Mutating a minibinder against the Bacillus mycoides head-tail connector protein

Target, the head-tail connector protein from Bacillus mycoides (possibly one domain of it): MKDMLLQDVKSRLRITWDDEDAQLIKTIERGKAYLQNLCGTSFSFEQEDQVKQLLIERCRYEYNNALEDFEKNFRGELQRFIIDAALKERSKNETIQRNIS

Starting minibinder: DEESEEKAFRKILKLLKKVRKFVKEKEFQERLQGILDNIDKLSTEEIADKLKEIIDSVEKANQ

Modelled complex:
Amino acid sequence: MKDMLLQDVKSRLRITWDDEDAQLIKTIERGKAYLQNLCGTSFSFEQEDQVKQLLIERCRYEYNNALEDFEKNFRGELQRFIIDAALKERSKNETIQRNIS
Amino acid sequence: DEESEEKAFRKILKLLKKVRKFVKEKEFQERLQGILDNIDKLSTEEIADKLKEIIDSVEKANQ
């Protein structure tokens, strides 16, 4: 079964072979868990947005045995992402409120 | 130093888990937006300090 996110990660890494797909799927799932735990919320990772790009970059760092450097290199982006995610949760609630009235 | 930055980052993560309790309050949203608007000018320690001040203020008001 083809996973669009798997194909996006493989494209970013320039991987054209399938032998590592099981490993890459696990890397993707670890990345999803990491980002969702940081924000305390779930994402679909289907939108072309910041959270998808952070996932792909984390997968790249892990694939290249550099995962310990990901937070150091992306600390600013992660701080911005987490704060923005909290504010977007507020805006989502306000939109739902207006639609009900 | 890097150890201090990492500690401050972890403090930010803990404080932001509390943020969801207060996201509906307009004053909190405005102050949090203020942090975001200036985030490139703030150190990690300054962000953590500002978050704690906001959370403490809101927790006091809600008691």
């Amino acid at each position: 079964m083809k996973d669009m996110l798997l194909q996006d990660v493989k494209s970013r890494l320039r991987i054209t072979w399938d032998d590592e797909d099981a490993q890459l799927i696990k890397t993707i799932e670890r990345g999803k868990a990491y980002l969702q735990n940081l924000c305390g919320t779930s994402f679909s990772f289907e939108q072309e947005d910041q959270v998808k790009q952070l996932l792909i970059e984390r997968c790249r760092y892990e694939y290249n045995n550099a995962l310990e450097d990901f937070e150091k290199n992306f600390r600013g982006e992660l701080q911005r992402f987490i704060i923005d995610a909290a504010l977007k949760e507020r805006s989502k609630n306000e939109t739902i409120q207006r639609n009900i009235s | 130093d890097e150890e201090s930055e990492e500690k401050a980052f972890r403090k930010i993560l803990k404080l932001l888990k509390k943020v969801r309790k207060f996201v509906k309050e307009k004053e909190f949203q405005e102050r949090l937006q203020g942090i975001l608007d200036n985030i490139d000018k703030l150190s990690t320690e300054e962000i953590a300090d500002k978050l704690k001040e906001i959370i403490d203020s809101v927790e006091k008001a809600n008691q």

All structures and outcomes here were computational: a prediction, not an assay, decided each call.

Round 1 applied L32F+I47F to the starting design, the first lead. Binder L32, in helix 2, rested on target I83 and L87, while I47, in helix 3, grazed target Q79 and I83. The predicted interface was far worse than the lead's. No reliable binding pose emerged, perhaps because two aromatic rings needed more room than these sites offered.

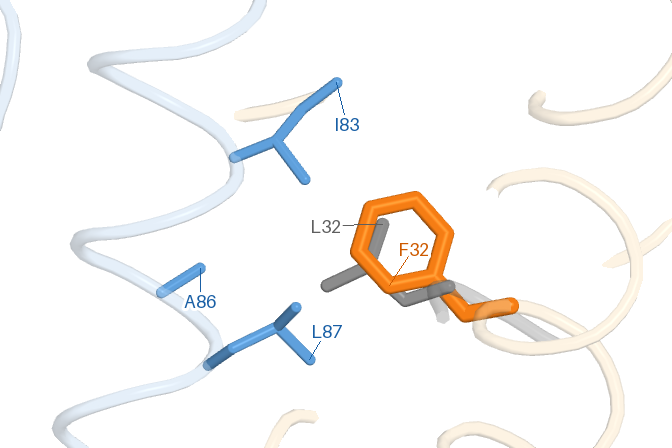
L32F beside target I83, A86 and L87, with the old side chain gray, the new one orange and target residues blue. The close-ups each come from a single predicted structure, whose polar contacts are dashed; some don't hold up in repeat predictions, and the text doesn't count them.

Round 2 tried V23W+L32W. Binder V23, in the loop after helix 1, lay against target R90, and L32 against target I83 and L87. The pair was expected to weaken the complex greatly. Again the binder could not be placed with confidence. Crowding at position 32 would explain both rounds, though neither changed it alone.

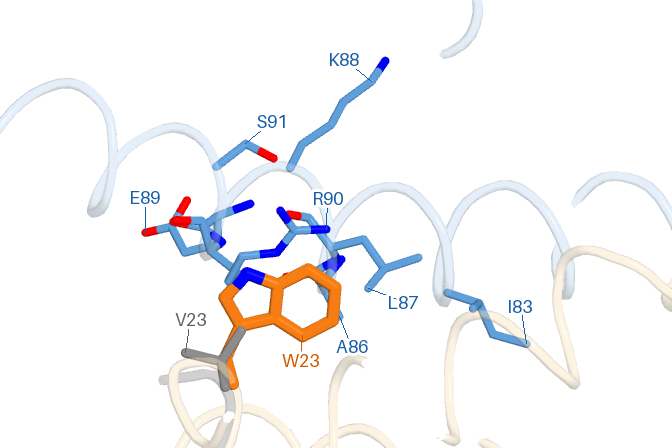
V23W laid onto the earlier design's pose, near target I83 and A86 through S91.

Round 3 was K24D+L36R+I47L. Binder K24, in the loop, had no lasting target contact, L36 in helix 2 leaned on target R80, I83 and D84, and I47 brushed target Q79 and I83. The predicted call was enhanced binding, and this became the current lead. R36 kept the old contacts, reached target L87 and formed a salt bridge with target D84, despite the like charge of R80 nearby. L47 settled against target Q79, and D24 grazed target N93. Arginine plausibly suited this mixed patch, its long stem covering nonpolar residues and its tip meeting the acid, though the credit belonged to all three mutations together.

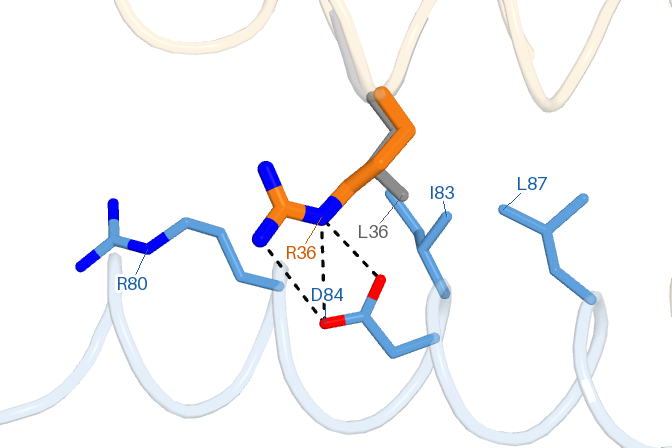
L36R with target R80, I83, D84 and L87.

Round 4 tested E6Y+Q33L. Binder E6, in helix 1, formed a salt bridge with target R75 while sitting near the similarly charged target E71, and Q33 in helix 2 touched target L87. The modelled interface was worse than the current lead's. L33 kept its contact, but Y6 only skimmed E71, and binder E2 switched its salt bridge from R75 to target K72. Leaving R75 without either acidic partner probably cost more than removing the repulsion gained.

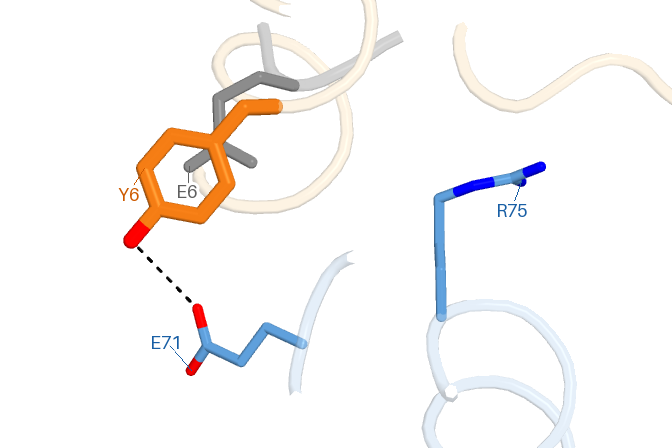
E6Y with target E71 and R75.

Round 5 made E2T+R10N in helix 1. Binder E2 touched target K72 and paired with target R75, and R10 paired with target E71. The mutations were expected to weaken the complex. T2 hardly reached R75, and N10 held no stable contact. The short, neutral side chains gave up two salt bridges, the likely cause.

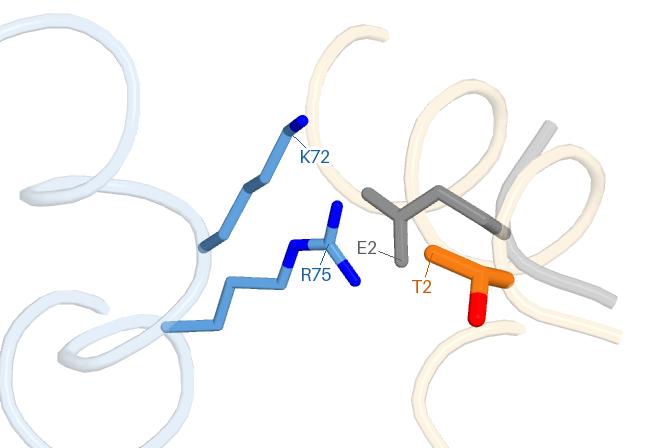
E2T with target K72 and R75.

Round 6 combined Q29R+R36G in helix 2. Binder Q29 lay on target L87 and R90, while R36 spanned target R80, I83, D84 and L87. The prediction was sharply reduced binding. R29 kept both contacts, though it brought a positive charge near R90, and G36 retained only a faint touch on I83. Glycine seemed the likelier culprit, since it removed the packing and the D84 salt bridge and also tends to loosen helices.

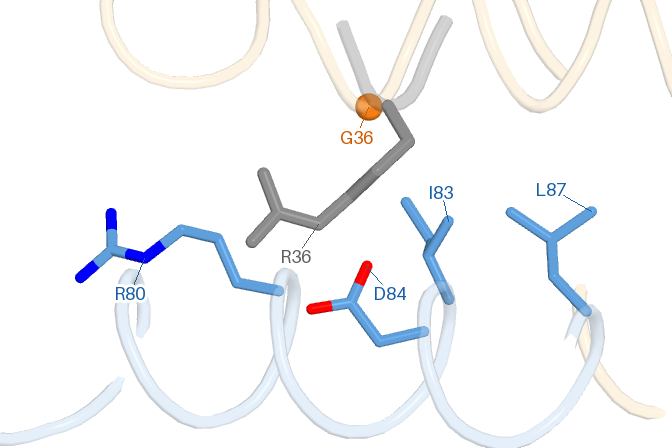
R36G with target R80, I83, D84 and L87.

Round 7 was R10L+L13I+R36K. Binder R10 paired with target E71, L13 in helix 1 sat on target L38, and R36 bridged to target D84 amid its other contacts. The computed interface fell far below the current lead's. I13 still met L38, and K36 kept the D84 bridge while losing touch with target R80. L10 made no lasting contact. Losing the E71 pair probably hurt, and lysine may have covered its patch less well than arginine, but the effects could not be separated.

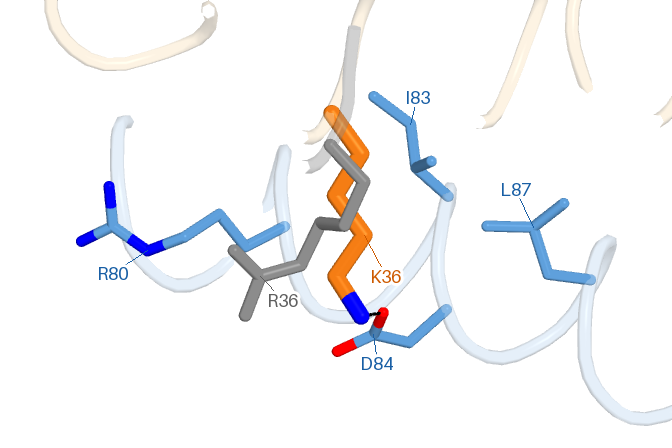
R36K with target R80, I83, D84 and L87.

Round 8 introduced E5Q+R10H+L47E. Binder E5, in helix 1, grazed target R75, R10 paired with target E71, and L47 rested on target Q79. A much weaker complex was expected. There was no trustworthy pose to inspect. Histidine, short and mostly neutral, was unlikely to replace the salt bridge, and E47 may have put a charge where nonpolar packing was needed.

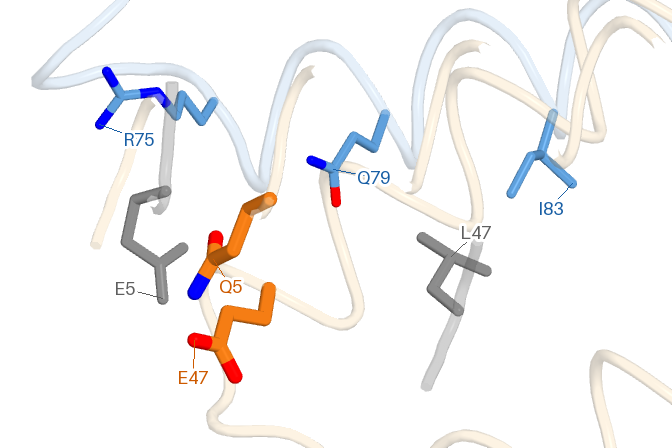
L47E and E5Q laid onto the earlier design's pose, with target R75, Q79 and I83.

Round 9 looked at L13F+V23M+Q29N. Binder L13 contacted target L38, V23 now only brushed target R90, and Q29 lay on target L87 and R90. The predicted call was a large loss of binding. F13 stayed on L38, M23 found no steady partner, and N29 hydrogen-bonded to R90 but left L87. An oversized ring at 13 or the shorter reach at 29 could have contributed, although the contacts did not account for so large a drop.

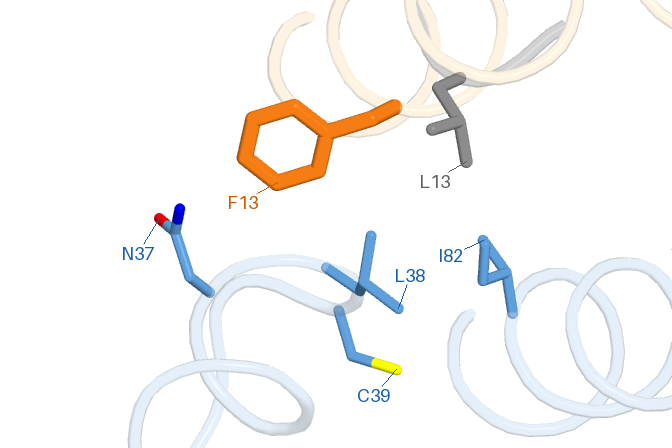
L13F with target N37, L38, C39 and I82.

Round 10 tried K26G+L32V+L47Y. Binder K26, early in helix 2, skimmed target R90, L32 sat on target I83 and L87, and L47 on target Q79. The predicted interface was much worse than the current lead's. G26 had no stable contact, while V32 and Y47 kept their predecessors' partners, so the contacts explained little. Glycine and valine both favor helices less than the residues they replaced, and tyrosine may have been too bulky at 47, as phenylalanine perhaps was earlier.

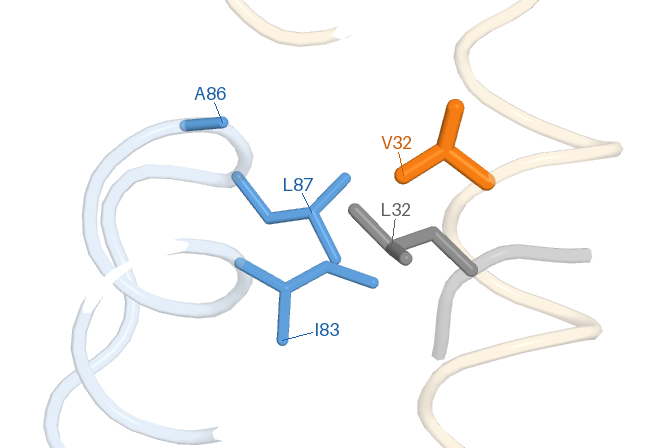
L32V with target I83, A86 and L87.

Round 11 tested E5D+R10L+V23S. Binder E5 and V23 lightly touched target R75 and R90, respectively, and R10 paired with target E71. The set was expected to weaken the complex. D5 still grazed R75, S23 grazed target A86, and L10 had no regular partner. Binder E2 also lost its bridge to R75. Every variant lacking R10 had now fared worse, suggesting that its charge mattered, though it was never replaced alone.

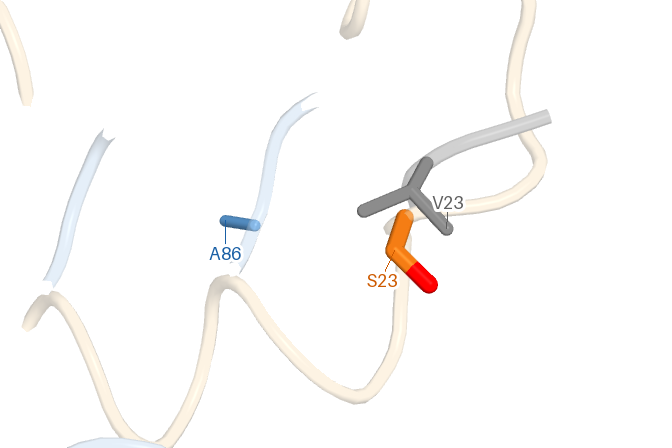
V23S with target A86.

Round 12 was E2H+L13E+R36V. Binder E2 engaged target K72 and R75, L13 touched target L38, and R36 covered the patch around target D84. Binding was predicted to fall steeply. No dependable pose was found. The mutations removed two salt-bridging side chains and put an acid where a leucine had faced a leucine, any of which might have been costly.

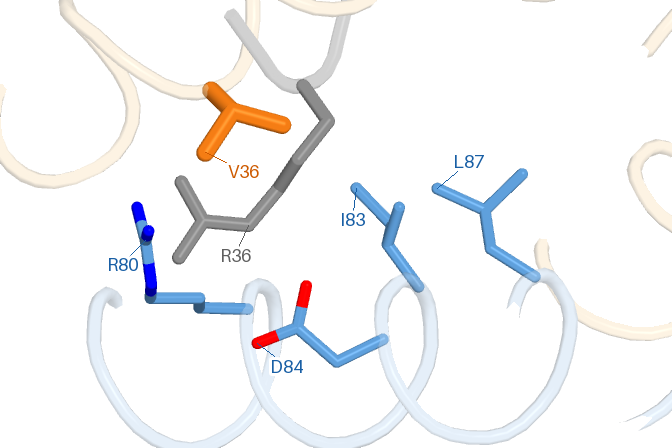
R36V with target R80, I83, D84 and L87.

Round 13 made R20S+D24W+Q29W. Binder R20, late in helix 1, hydrogen-bonded to the backbone of target N37 and L38 and lay against target C39 and G40. Binder D24 brushed target N93, and Q29 rested on target L87 and R90. The modelled interface was about equal to that of the current lead, which was kept. S20 lost its hold on the target. W24 leaned on N93 and bonded through its own backbone to R90, while W29 kept both contacts and added a hydrogen bond to the L87 backbone. This edge apparently had room for large rings, whose gains may have offset the loss at 20.

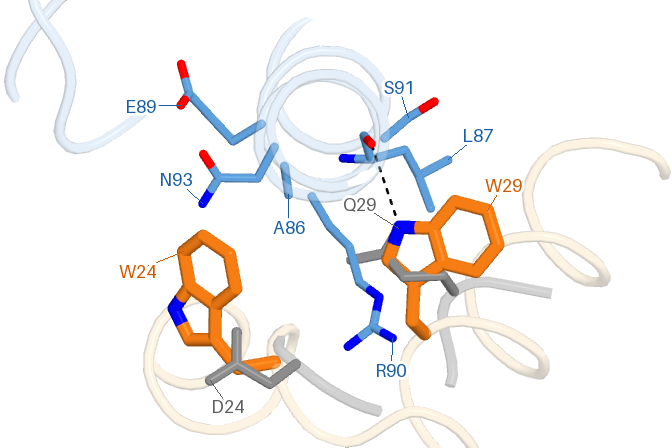
Q29W and D24W with target A86, L87, E89, R90, S91 and N93.

Round 14 combined E6Q+L13V+Q29R. Binder E6 paired with target R75 next to the acidic target E71, L13 met target L38, and Q29 lay on target L87 and R90. These mutations were expected to strengthen the complex, and the variant became the current lead. Q6 hydrogen-bonded to both E71 and R75, V13 stayed on L38, and R29 added a bond to the L87 backbone. Binder R20 gained a salt bridge with target E89. Glutamine, which both donates and accepts hydrogen bonds, probably removed the repulsion while still serving R75, as tyrosine had not. The return of Q29R also pointed to R36G as the trouble in round 6.

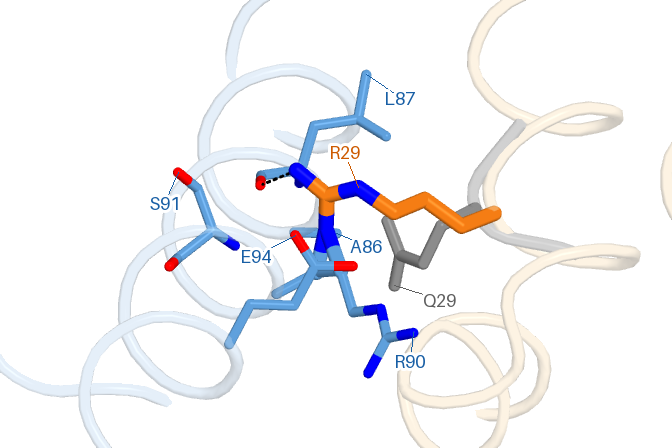
Q29R with target A86, L87, R90, S91 and E94.

Round 15 looked at R29K+L47V. Binder R29 bonded to the backbone of target L87 and lay along L87 and R90, and L47 rested on target Q79. The predicted call was little change in binding, so the lead stood. K29 left R90 but bonded to the backbone of both L87 and target E89. V47 only skimmed Q79 and target I83. Either long basic residue seemed workable at 29, and a smaller aliphatic one seemed tolerable at 47.

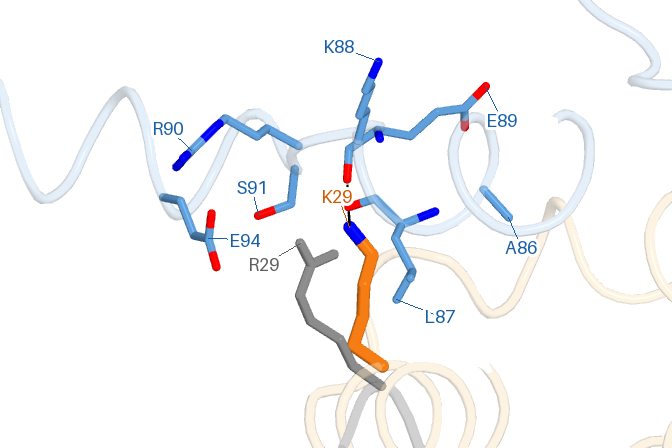
R29K with target A86 through S91 and E94.

Round 16 tried F9E+V13T in helix 1. Binder F9 lay across target E71, R75, L78 and Q79, and V13 touched target L38. The computed interface was worse than the current lead's. E9 formed a salt bridge with R75 and a hydrogen bond with Q79 but no longer reached E71 or L78, and T13 lost L38. Binder E2 also lost its contacts with target K72 and R75. The new polar bonds apparently could not make up for the missing hydrophobic packing.

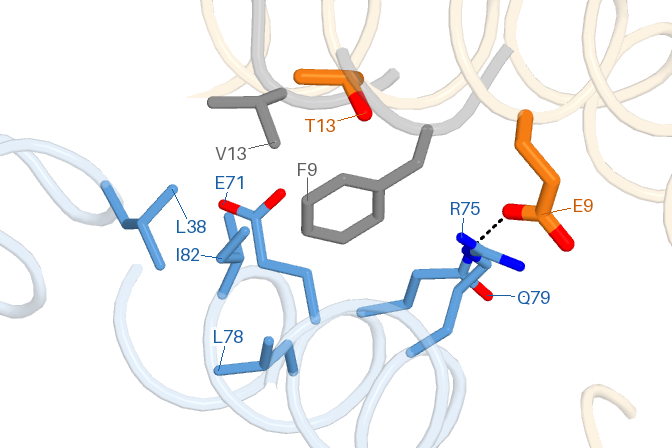
F9E and V13T with target L38, E71, R75, L78, Q79 and I82.

Round 17 tested L16M+R20K in helix 1. Binder L16 sat on target I82 and I83, while R20 bonded to the backbone of target C39 and paired with target E89. The pair was expected to strengthen the complex, and the variant took over as the current lead. M16 kept both isoleucine contacts. K20 preserved arginine's interactions and added a bond to the backbone of target G40, and binder L47 now also packed against I83. Flexible methionine may have fitted the isoleucines more closely, and lysine's compact tip may have suited the backbone oxygens, but neither was tested alone.

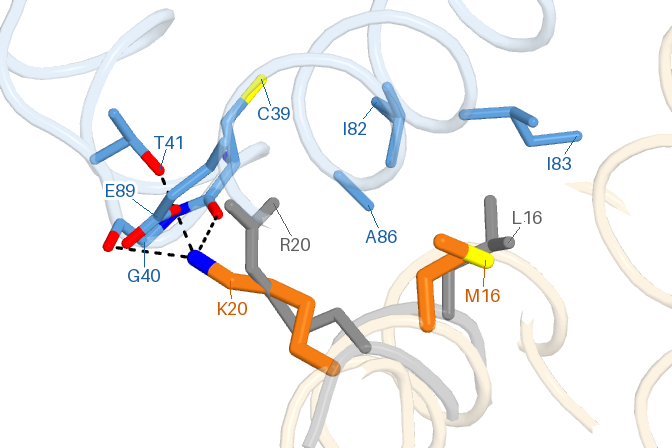
R20K and L16M with target C39, G40, T41, I82, I83, A86 and E89.

Round 18 was V19L+K26P+E30R. Neither binder V19 in helix 1 nor K26 and E30 in helix 2 had a lasting target contact. Binding was predicted to stay about the same, and the mutations were not kept. L19 reached target A86, but binder K20 lost its bond to the target C39 backbone, possibly an even trade. P26 and R30 stayed clear of the target.

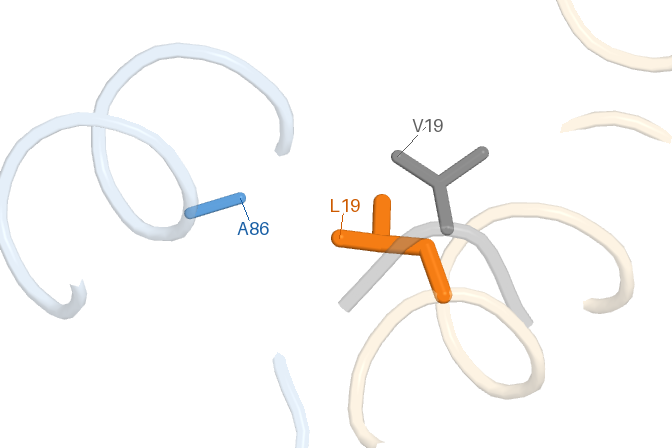
V19L with target A86.

The best design was the round 17 lead, carrying E6Q+L13V+L16M+R20K+K24D+Q29R+L36R+I47L. It had a confidently modelled interface and was predicted to bind far better than the start.

Final sequence: DEESEQKAFRKIVKLMKKVKKFVDEKEFRERLQGIRDNIDKLSTEELADKLKEIIDSVEKANQ

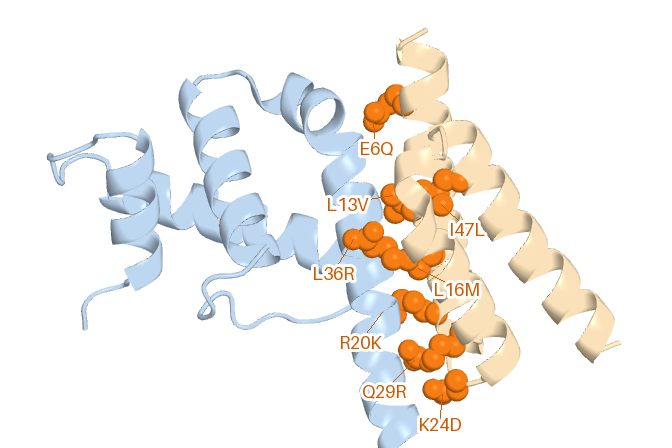
The whole final complex, with the target pale blue, the binder pale orange and the side chains that differ from the start as orange spheres.

The predictions favored a hydrophobic core laid mainly along the target helix bearing L78, I82, I83 and L87. On the binder, that meant F9 over target L78 and its neighbors, a small aliphatic residue at 13 on target L38, methionine at 16 on target I82 and I83, leucine at 32 on target I83 and L87, and leucine or valine at 47 near target Q79.

Around that core, they favored matched polar partners: binder E2 with target R75, Q6 between target E71 and R75, R10 with target E71, K20 with target E89 and the C39 and G40 backbone, and R36 with target D84. Position 29 suited a long side chain able to bond to the target L87 backbone, and in the final model R29 also paired with target E94. Binder K17, D40 and T44, never mutated, engaged target N37, R80 and Q79, respectively.

The predictions disfavored designs that replaced binder E2, R10, L32 or R36, put aromatic rings at 13 or 47, or made 9, 13 or 47 polar. Since every round combined mutations, these preferences were inferred from patterns rather than isolated one residue at a time.